The target, a DUF3455 domain-containing protein from Rhizobiaceae, presents a surface on which many carboxylates lie among a few hydrocarbon and aromatic side chains. A binder must cover the nonpolar groups without stripping water from charges that it cannot pair. Here the binder is a helical miniprotein of 79 residues. All structures and changes in binding described below come from computation rather than experiment.

Target sequence: MRLMPLFLAATVHAATAQANESAYTDRNLDACKTLAKEEEGESITMKCAGYKKVPVYFKEGDLRQSQTYGPIGKDWLDGAFETFGPFNHTNAKIEWRLDGGGAPFATIVRWFVADPETTDDTNTRYGQVLVVSTVATPDNPASCVVGYVDALENKDANALARQIADGEAAGFICGKDEPRWQGKRGKLAGEPMRNLPETAQ

Starting binder: NLFEELVKALDIQEEAFEEIKKIGDKAERKEKAEALHRLVHIVSDKKDKIDESSVDPKKWEDFESRIKKLKKEILDLRF

Structure prediction before any mutation:
Amino acid sequence: MRLMPLFLAATVHAATAQANESAYTDRNLDACKTLAKEEEGESITMKCAGYKKVPVYFKEGDLRQSQTYGPIGKDWLDGAFETFGPFNHTNAKIEWRLDGGGAPFATIVRWFVADPETTDDTNTRYGQVLVVSTVATPDNPASCVVGYVDALENKDANALARQIADGEAAGFICGKDEPRWQGKRGKLAGEPMRNLPETAQ
Amino acid sequence: NLFEELVKALDIQEEAFEEIKKIGDKAERKEKAEALHRLVHIVSDKKDKIDESSVDPKKWEDFESRIKKLKKEILDLRF
């Protein structure tokens, strides 16, 4: 009597992680609520609706723009300003990175950074930087930049920005961790300027 | 002199703003207003480098008032 050996095929249970997805919204500044405007034309703060009505806070001061996402606290809204040293502006299109449950956890937005050597007329040359940011939650009411990709120097800049979002954003501690550049960085990318409040105690 | 050059630049910028306000297309109007806003800030930054005591006080006050007004009006048109 030959007992047939039962082959236990070890099935490799690799949890197939669902690839993160993107959703896109257009920021329409005409549809935003003005929260603050300085009388002498120095700054403005606006609240806009993003993906599934997630707040988008738009700020401009001295022709430099900053944007934060989600239910941030008042001290964060008032104090956070992450931008570039040169005059700059943001693309209206917001890419939202969605987790497996469909919740937005990061954003990717293109910044147009003026070349200081060409700012004397309407033919200003612009660097282009994909800026990756966290989305605040009620448990973590801060939103900040996680990283940068020079869109002019990298053929696959969007994929690089998604890699930053997917790999870095969820564990990123605003006010403590430092954002990074991924890929090649050219002269037109400019220099980031970052003002963040101290972490609320 | 530099102050007189900046006054002439501001005159041109005020006239350009009046023409920008007449642009019917909202996106084009806002784009041109943003470009003018940058030029006004450049004039303002250059003014800050002039020794105020070297200029007639009334002309200086008028120039500052005009710049502040123009910056505010451009911001209001853009937003």
């Amino acid at each position: 009597m030959r007992l047939m050996p039962l082959f236990l095929a070890a099935t490799v249970h690799a949890a197939t992680a669902q690839a993160n997805e993107s959703a896109y919204t257009d920021r329409n500044l005409d549809a935003c609520k003005t929260l603050a405007k300085e009388e002498e034309g120095e700054s403005i703060t606006m609240k806009c609706a993003g993906y599934k009505k997630v707040p988008v806070y738009f700020k401009e001061g001295d022709l430099r723009q900053s944007q934060t996402y989600g239910p941030i606290g008042k001290d964060w809204l008032d104090g956070a300003f992450e931008t570039f040293g040169p005059f700059n502006h943001t693309n209206a299109k917001i890419e939202w990175r969605l987790d497996g449950g469909g919740a937005p956890f990061a954003t990717i937005v293109r910044w147009f950074v003026a070349d200081p050597e060409t700012t004397d007329d309407t033919n200003t040359r612009y660097g282009q930087v994909l800026v990756v940011s966290t989305v605040a939650t009620p448990d973590n009411p801060a939103s900040c930049v996680v990283g940068y990709v020079d869109a002019l120097e990298n053929k696959d800049a969007n994929a690089l920005a998604r890699q930053i979002a997917d790999g870095e954003a969820a564990g990123f501690i605003c006010g403590k961790d430092e954002p990074r550049w991924q890929g090649k960085r050219g002269k037109l990318a400019g220099e980031p300027m970052r003002n963040l409040p101290e972490t609320a105690q | 002199n530099l102050f007189e050059e900046l006054v002439k630049a501001l005159d041109i910028q005020e006239e350009a703003f009046e023409e920008i306000k007449k642009i019917g297309d909202k996106a084009e109007r806002k784009e041109k207003a943003e470009a003018l806003h940058r030029l006004v800030h450049i004039v303002s930054d250059k003014k800050d480098k002039i020794d105020e005591s070297s200029v007639d006080p009334k002309k200086w006050e008028d120039f500052e008032s005009r710049i502040k007004k123009l910056k505010k009006e451009i911001l209001d048109l853009r937003f």

Each design is made from, and compared with, the best binder so far, called the parent. Edits always refer to the binder.

## Design 1: H41I/L75Q

Under H41I/L75Q, the interface is predicted to become neither stronger nor weaker. His41, on binder helix 2, packs against the target's Asp62, Leu63 and Phe87 and hydrogen bonds to Asp62. Isoleucine keeps the packing but cannot form the bond. On helix 3, Gln75 trades leucine's contact with target Gly41 for Ser43 and Ile44, while binder Lys71 gains a salt bridge to target Asp62. Gains and losses may cancel, and the parent is retained.

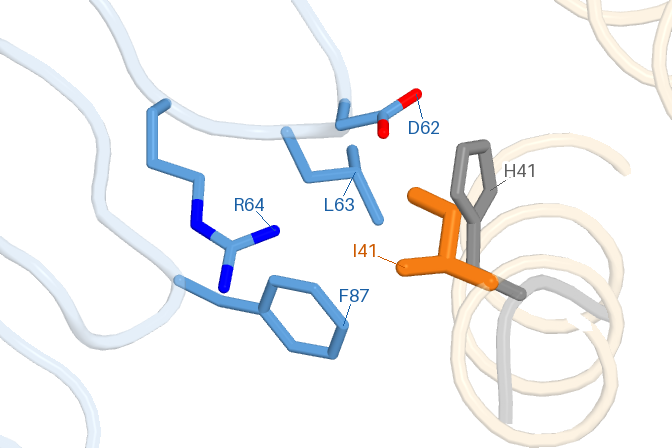
H41I beside target Asp62, Leu63 and Phe87, with the old side chain gray, the new one orange and target residues blue. In every panel, a dashed line is a polar contact in that particular model; a bond that most other predictions lack is treated as absent in the text.

## Design 2: H37L/L75N

Upon H37L/L75N, the modelled complex forms less readily. Leu37, on helix 2, rests on target Leu63 as histidine did. Asn75 replaces packing on target Gly41 with a hydrogen bond to its backbone, and binder His41 loses its bond to target Asp62. A small amide may be a poor exchange for nonpolar surface, although neither edit is isolated.

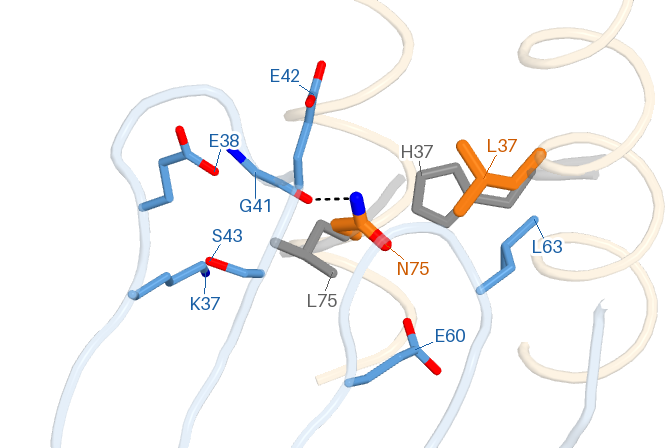
H37L and L75N near target Gly41, Glu42 and Leu63.

## Design 3: F79M

The F79M variant loses predicted affinity. The binder's C-terminal Phe79 lies just beyond helix 3, against the target's Leu29, Ile44, Phe58 and Glu60. Methionine keeps these contacts except for Leu29. A flexible chain probably fills this largely hydrophobic pocket less well than a flat, rigid ring.

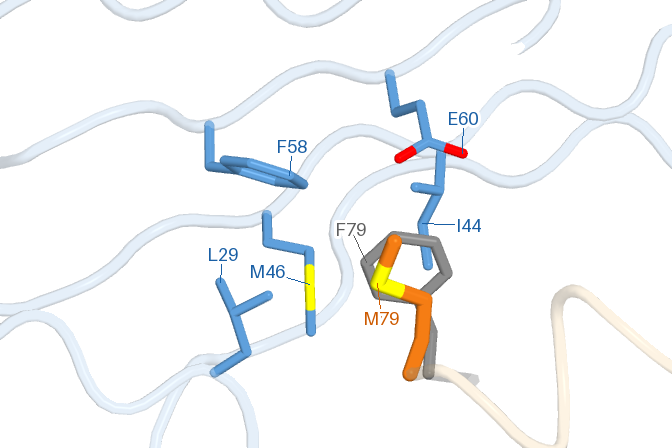
F79M among target Leu29, Ile44, Phe58 and Glu60.

## Design 4: F79S

For predicted binding, F79S is severely detrimental. The variant cannot be placed on the target with confidence, so its contacts are unknown. Serine is too short and polar to replace the ring against target Ile44 and Phe58. So large an effect from one edit suggests that this residue anchors the complex.

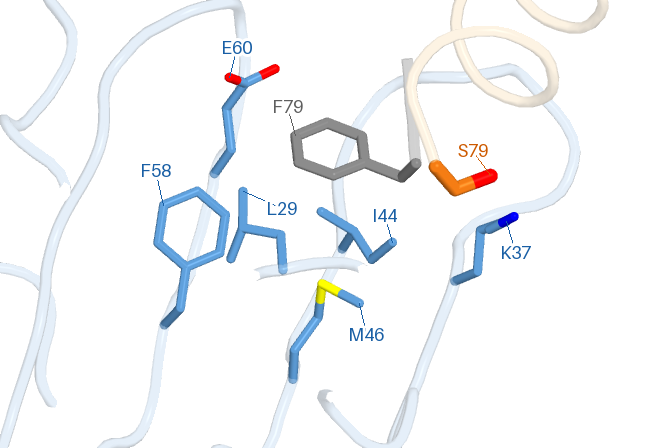
F79S laid onto the parent's pose, with target Leu29, Ile44 and Phe58.

## Design 5: E34D/F79L

Under E34D/F79L, the interface is expected to become much weaker, and no reliable pose emerges. Glu34, on helix 2, only grazes target His89 in the parent, and aspartate shortens it without changing its charge. Leu79 is hydrophobic but lacks the ring. The preceding designs cast suspicion on that loss, though E34D may contribute.

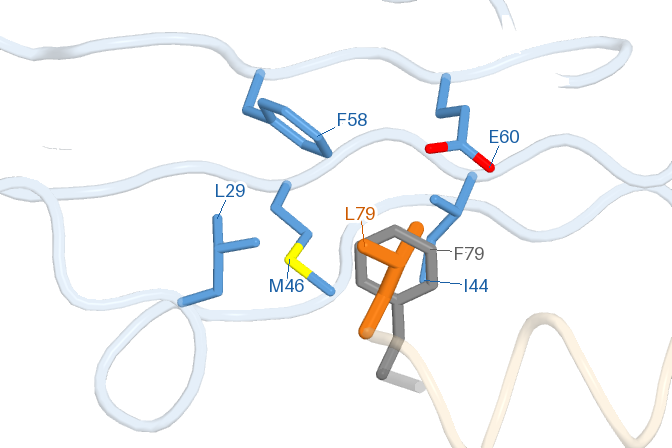
F79L with target Leu29, Ile44, Met46 and Phe58.

## Design 6: H37Y/R38I/H41G/R78M

Upon H37Y/R38I/H41G/R78M, the complex is predicted to form far less readily, and its geometry is uncertain. In the parent, binder His37, Arg38 and His41 together cover the target's Leu63 and Phe87, and Arg38 hydrogen bonds to target Tyr126. Arg78, on helix 3, pairs with target Glu60, which methionine cannot do. With both helices altered, the loss cannot be assigned to one edit.

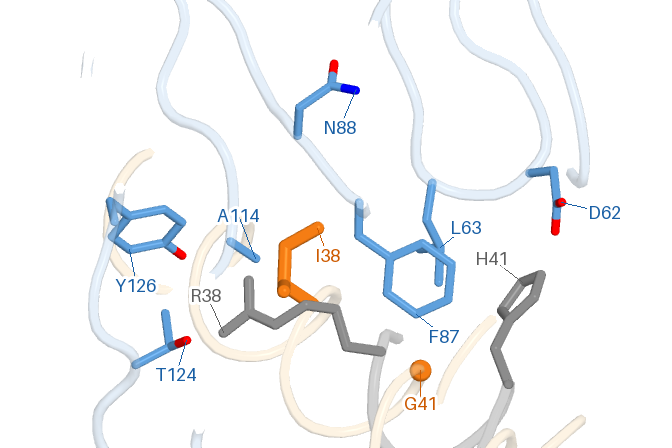
R38I and H41G near target Asp62, Leu63, Phe87 and Tyr126.

## Design 7: E34Q/R38M/R78M/F79S

The E34Q/R38M/R78M/F79S variant loses much of its predicted affinity and has no dependable pose. The methionines remove the groups that bond to target Tyr126 and Glu60, and Gln34 removes a negative charge near target His89. Since F79S alone causes a large loss, the design says little about its companions.

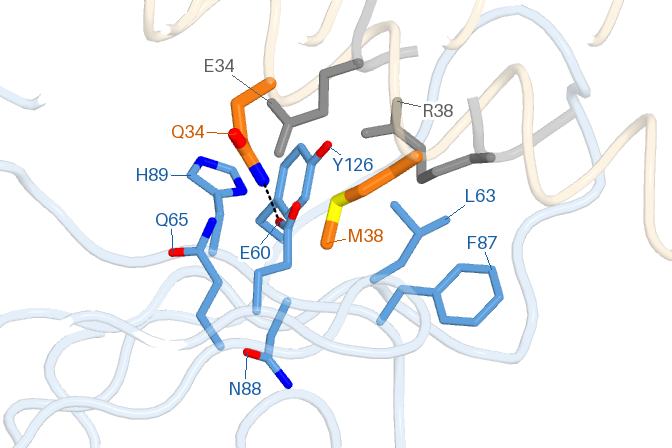
R38M and E34Q near target Leu63, Phe87, His89 and Tyr126.

## Design 8: L75F/D76L

For predicted binding, L75F/D76L is beneficial. Where Leu75 touched target Gly41, Phe75 spreads across the target's Lys37, Glu39, Glu42 and Ser43. Leu76 gives up aspartate's salt bridge to target Lys37 and packs on Glu39. Lysine and glutamate have hydrocarbon stems, and covering them plausibly repays the lost ion pair.

Elsewhere, binder His37 gains a hydrogen bond to target Glu42 and binder Lys72 a salt bridge to Glu40, while binder His41 leaves Asp62. Both edits are carried forward in the new parent.

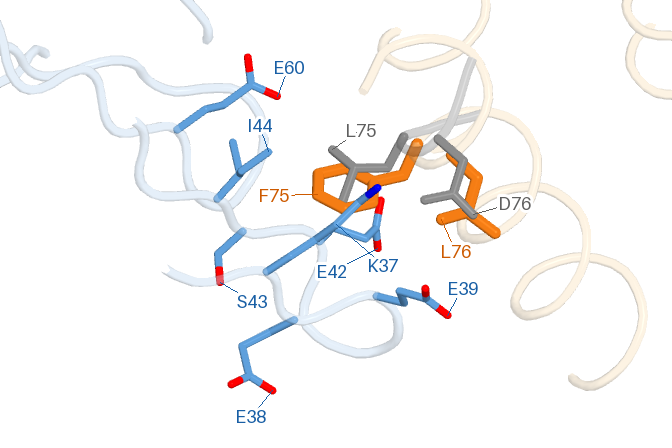
L75F and D76L with target Lys37, Glu39, Glu42 and Ser43.

## Design 9: K46L/F75D

Under K46L/F75D, the modelled interface becomes much weaker, with no trustworthy pose. Lys46, on binder helix 2, has no steady partner in the parent, so F75D is the likelier cause. It removes the ring and would put a carboxylate beside target Glu39 and Glu42. Both edits also make the binder more negative against an acidic surface.

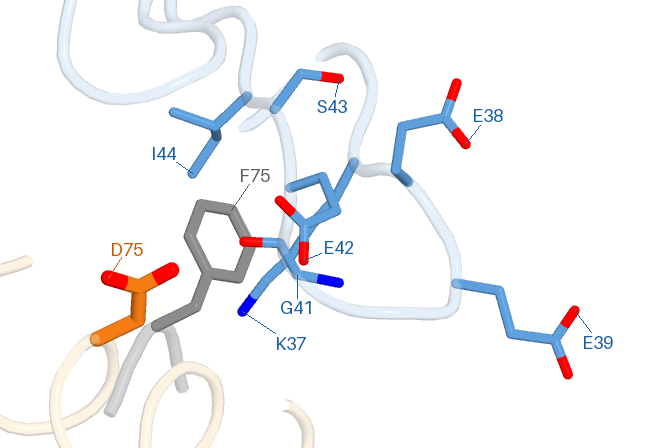
F75D near target Lys37, Glu39, Glu42 and Ser43.

## Design 10: K26D/H37F/K71M/F79K

Upon K26D/H37F/K71M/F79K, the complex is expected to form far less readily, and the binder's position is unresolved. Asp26, on helix 2, reverses a charge that paired with target Asp30. Phe37 cannot hydrogen bond to target Glu42, and Met71 removes a positive charge beside that same glutamate. Lys79 offers the hydrophobic pocket a charged chain in place of a ring. Any of these could contribute.

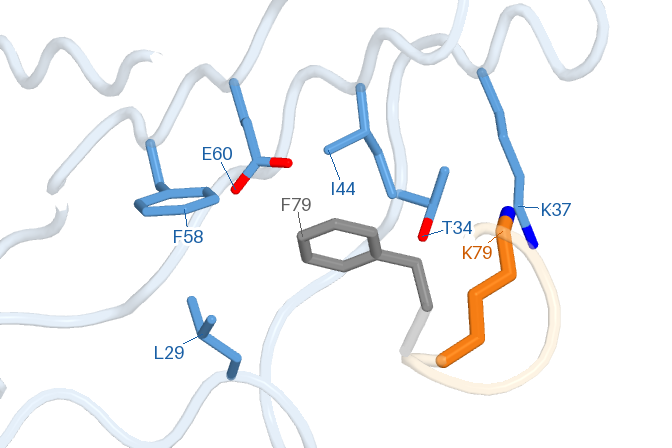
F79K laid onto the parent's pose, with target Leu29, Ile44, Phe58 and Glu60.

## Design 11: K26S/E34D/I42F/F75L

The K26S/E34D/I42F/F75L variant suffers a large loss of predicted affinity. Ser26 gives up the salt bridge to target Asp30. Asp34 no longer crowds target Glu60 but finds no steady partner, and Phe42, on helix 2, touches target Asp120 where isoleucine touched Thr119. Leu75 packs on target Gly41, Glu42 and Ser43 but misses Lys37 and Glu39. Hydrogen bonds also rearrange, with binder His37 and His41 both releasing target Glu42. The damage may be cumulative.

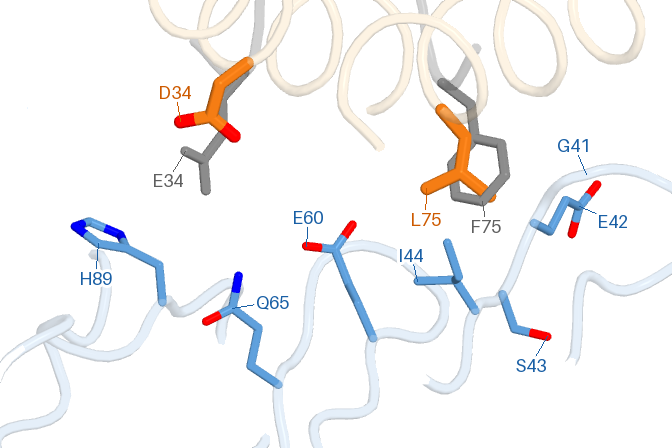
F75L and E34D with target Gly41, Glu42, Ser43, Glu60 and His89.

## Design 12: K26R/K71R/K72E/F79L

For predicted binding, K26R/K71R/K72E/F79L is strongly detrimental. The arginines look well matched: Arg26 keeps the salt bridge to target Asp30, and Arg71 forms one with target Glu42. However, Glu72 on helix 3 replaces salt bridges to target Glu39 and Glu40 with a like charge near Glu39. Leu79 still touches the pocket but loses the backbone hydrogen bond that the parent's Phe79 makes to target Lys37. Repulsion and the missing ring probably outweigh any gain.

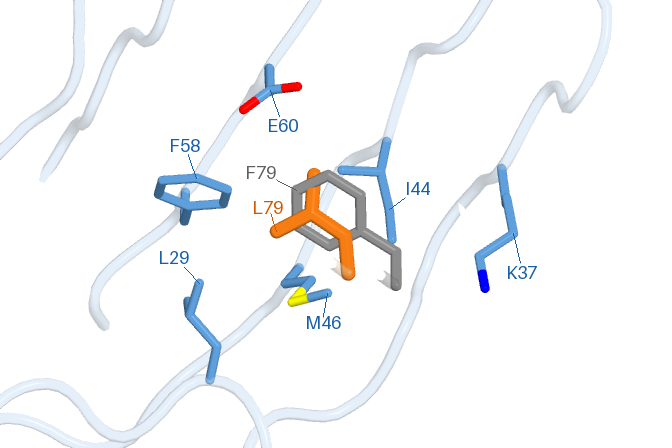
F79L with target Lys37, Ile44, Phe58 and Glu60.

## Design 13: K26E/H37D/K71M/R78K

Under K26E/H37D/K71M/R78K, the interface is predicted to become much weaker. Lys78 preserves the salt bridge to target Glu60, but Glu26 confronts target Asp30 with its own charge. Asp37 stays on target Leu63 without histidine's bond to Glu42, and Met71 scarcely reaches that glutamate. Both aromatic residues at the binder's C-terminal end remain, so the shift toward negative charge is a reasonable explanation.

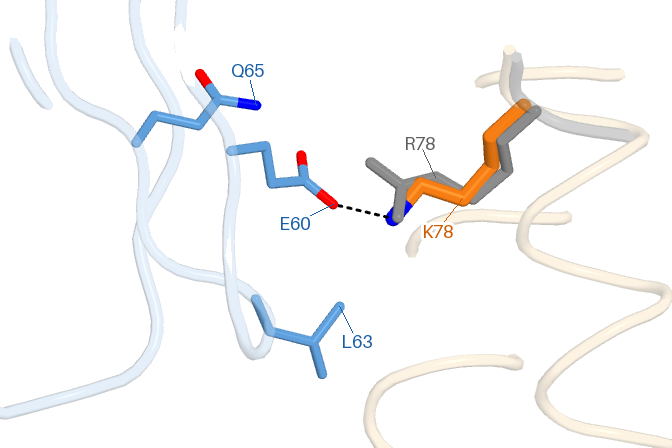
R78K beside target Glu60, Leu63 and Gln65.

## Design 14: E34R

Upon E34R, the modelled complex forms more readily. Glu34 sat close to the like charge of target Glu60, whereas arginine packs on target His89 and hydrogen bonds to it. One helical turn away, binder Arg38 exchanges its bond to target Tyr126 for packing on Ala114 and bonds to the backbone of Asp115 and Thr118. This single edit appears both to relieve repulsion and to add contact, and it joins the parent.

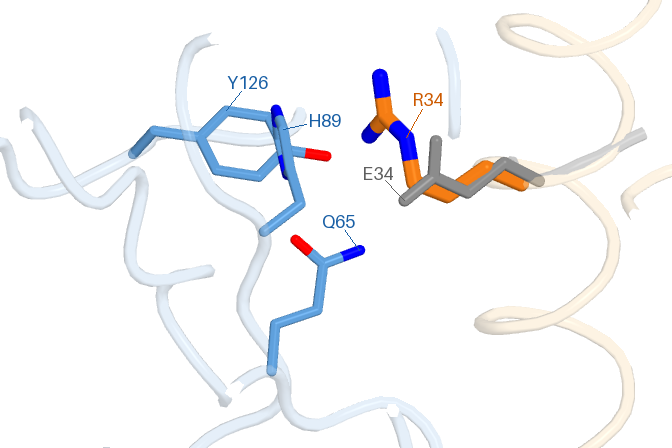
E34R near target Gln65, His89 and Tyr126.

## Design 15: R34L/H37K/R38I/L76D

The R34L/H37K/R38I/L76D variant loses predicted affinity. Leu34 packs on target His89 but cannot hydrogen bond to it. Ile38 keeps target Phe87 while giving up Ala114 and the bonds to Asp115, Thr118 and Thr124. Binder Lys37 forms a salt bridge with target Glu42, and Asp76 restores the one with target Lys37 at the cost of packing on Glu39. These ion pairs apparently fail to offset the losses, perhaps because exposed charges are already well solvated.

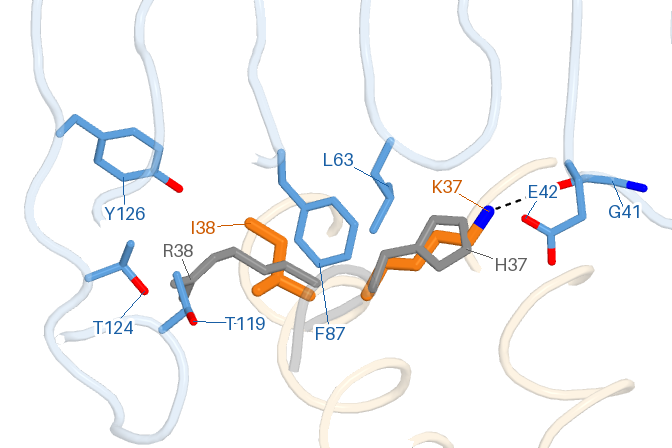
R38I and H37K near target Glu42, Leu63, Phe87 and Thr124.

## Design 16: F79Y

For predicted binding, F79Y is about neutral. Tyrosine keeps the ring's packing on target Ile44, Phe58 and Glu60 and the backbone bond to target Lys37. It also reaches target Met46 and hydrogen bonds to Glu60. The cost of taking its hydroxyl out of water may cancel these additions. The parent keeps phenylalanine.

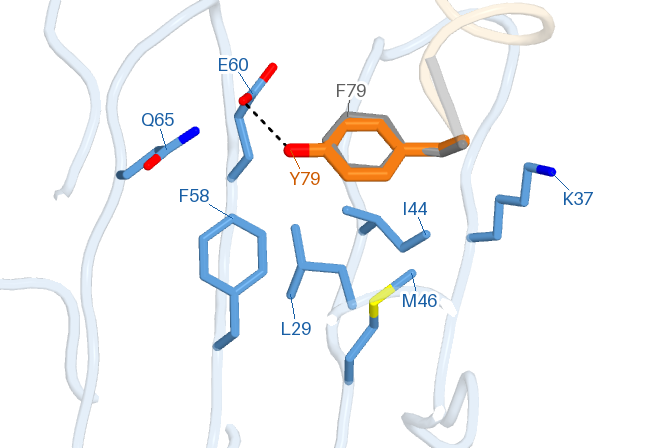
F79Y with target Lys37, Ile44, Met46, Phe58 and Glu60.

## Design 17: R38I/H41G/I42H/F79Y

Under R38I/H41G/I42H/F79Y, the interface is predicted to become stronger. Ile38 retains only target Phe87, and Gly41 loses histidine's bond to target Glu42 along with most of its packing. His42, however, moves from isoleucine's contact with target Thr119 to Phe87, Pro116 and Thr118, bonding to the Thr118 backbone. Binder Leu39 now meets target Thr118 and Asp120, and binder Asp45 meets Phe87. Tyr79 behaves as before, while a few contacts with target Glu39, Glu40 and Glu42 lapse.

Smaller side chains at 38 and 41 may let helix 2 settle against the target's loops. Both edits also appear in the much weaker design 6, so their value may depend on context, and no edit earns the credit alone. All four are kept.

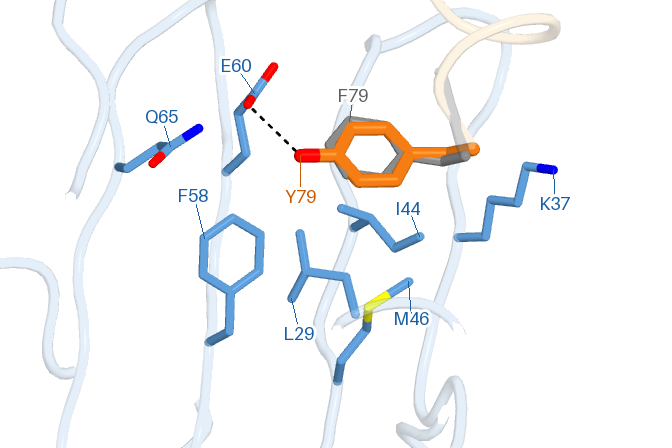
F79Y among target Ile44, Met46, Phe58 and Glu60.

## What the target asks of a binder

Design 17 is the best overall, combining E34R/R38I/H41G/I42H/L75F/D76L/F79Y. Its interface is modelled with confidence, and its predicted binding is far better than that of the starting binder.

Final binder: NLFEELVKALDIQEEAFEEIKKIGDKAERKEKARALHILVGHVSDKKDKIDESSVDPKKWEDFESRIKKLKKEIFLLRY

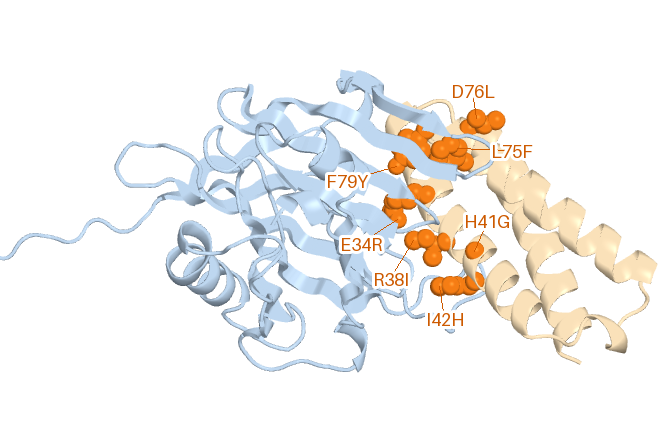
The final complex, with the target pale blue, the binder pale orange and side chains that differ from the start as orange spheres.

The predictions favor an aromatic ring, phenylalanine or tyrosine, at binder position 79, set against target Ile44 and Phe58. They also favor Phe75 with Leu76, covering the stems of the target's Lys37, Glu39 and Glu42. On helix 2, arginine at 34 suits target His89, and His42 with small neighbours at 38 and 41 suits, as a set, target Phe87 and the loop from Pro116 to Asp121.

Around this packing, the best model places positive side chains opposite the target's carboxylates: Lys26 and Lys30 at Asp30, Lys46 at Glu117, Lys72 at Glu40 and Arg78 at Glu60. The predictions argue against nonaromatic residues at 79 and against glutamate at 34. They also disfavor acids at 26, 37, 72 and 75, although these appear only in combination with other edits.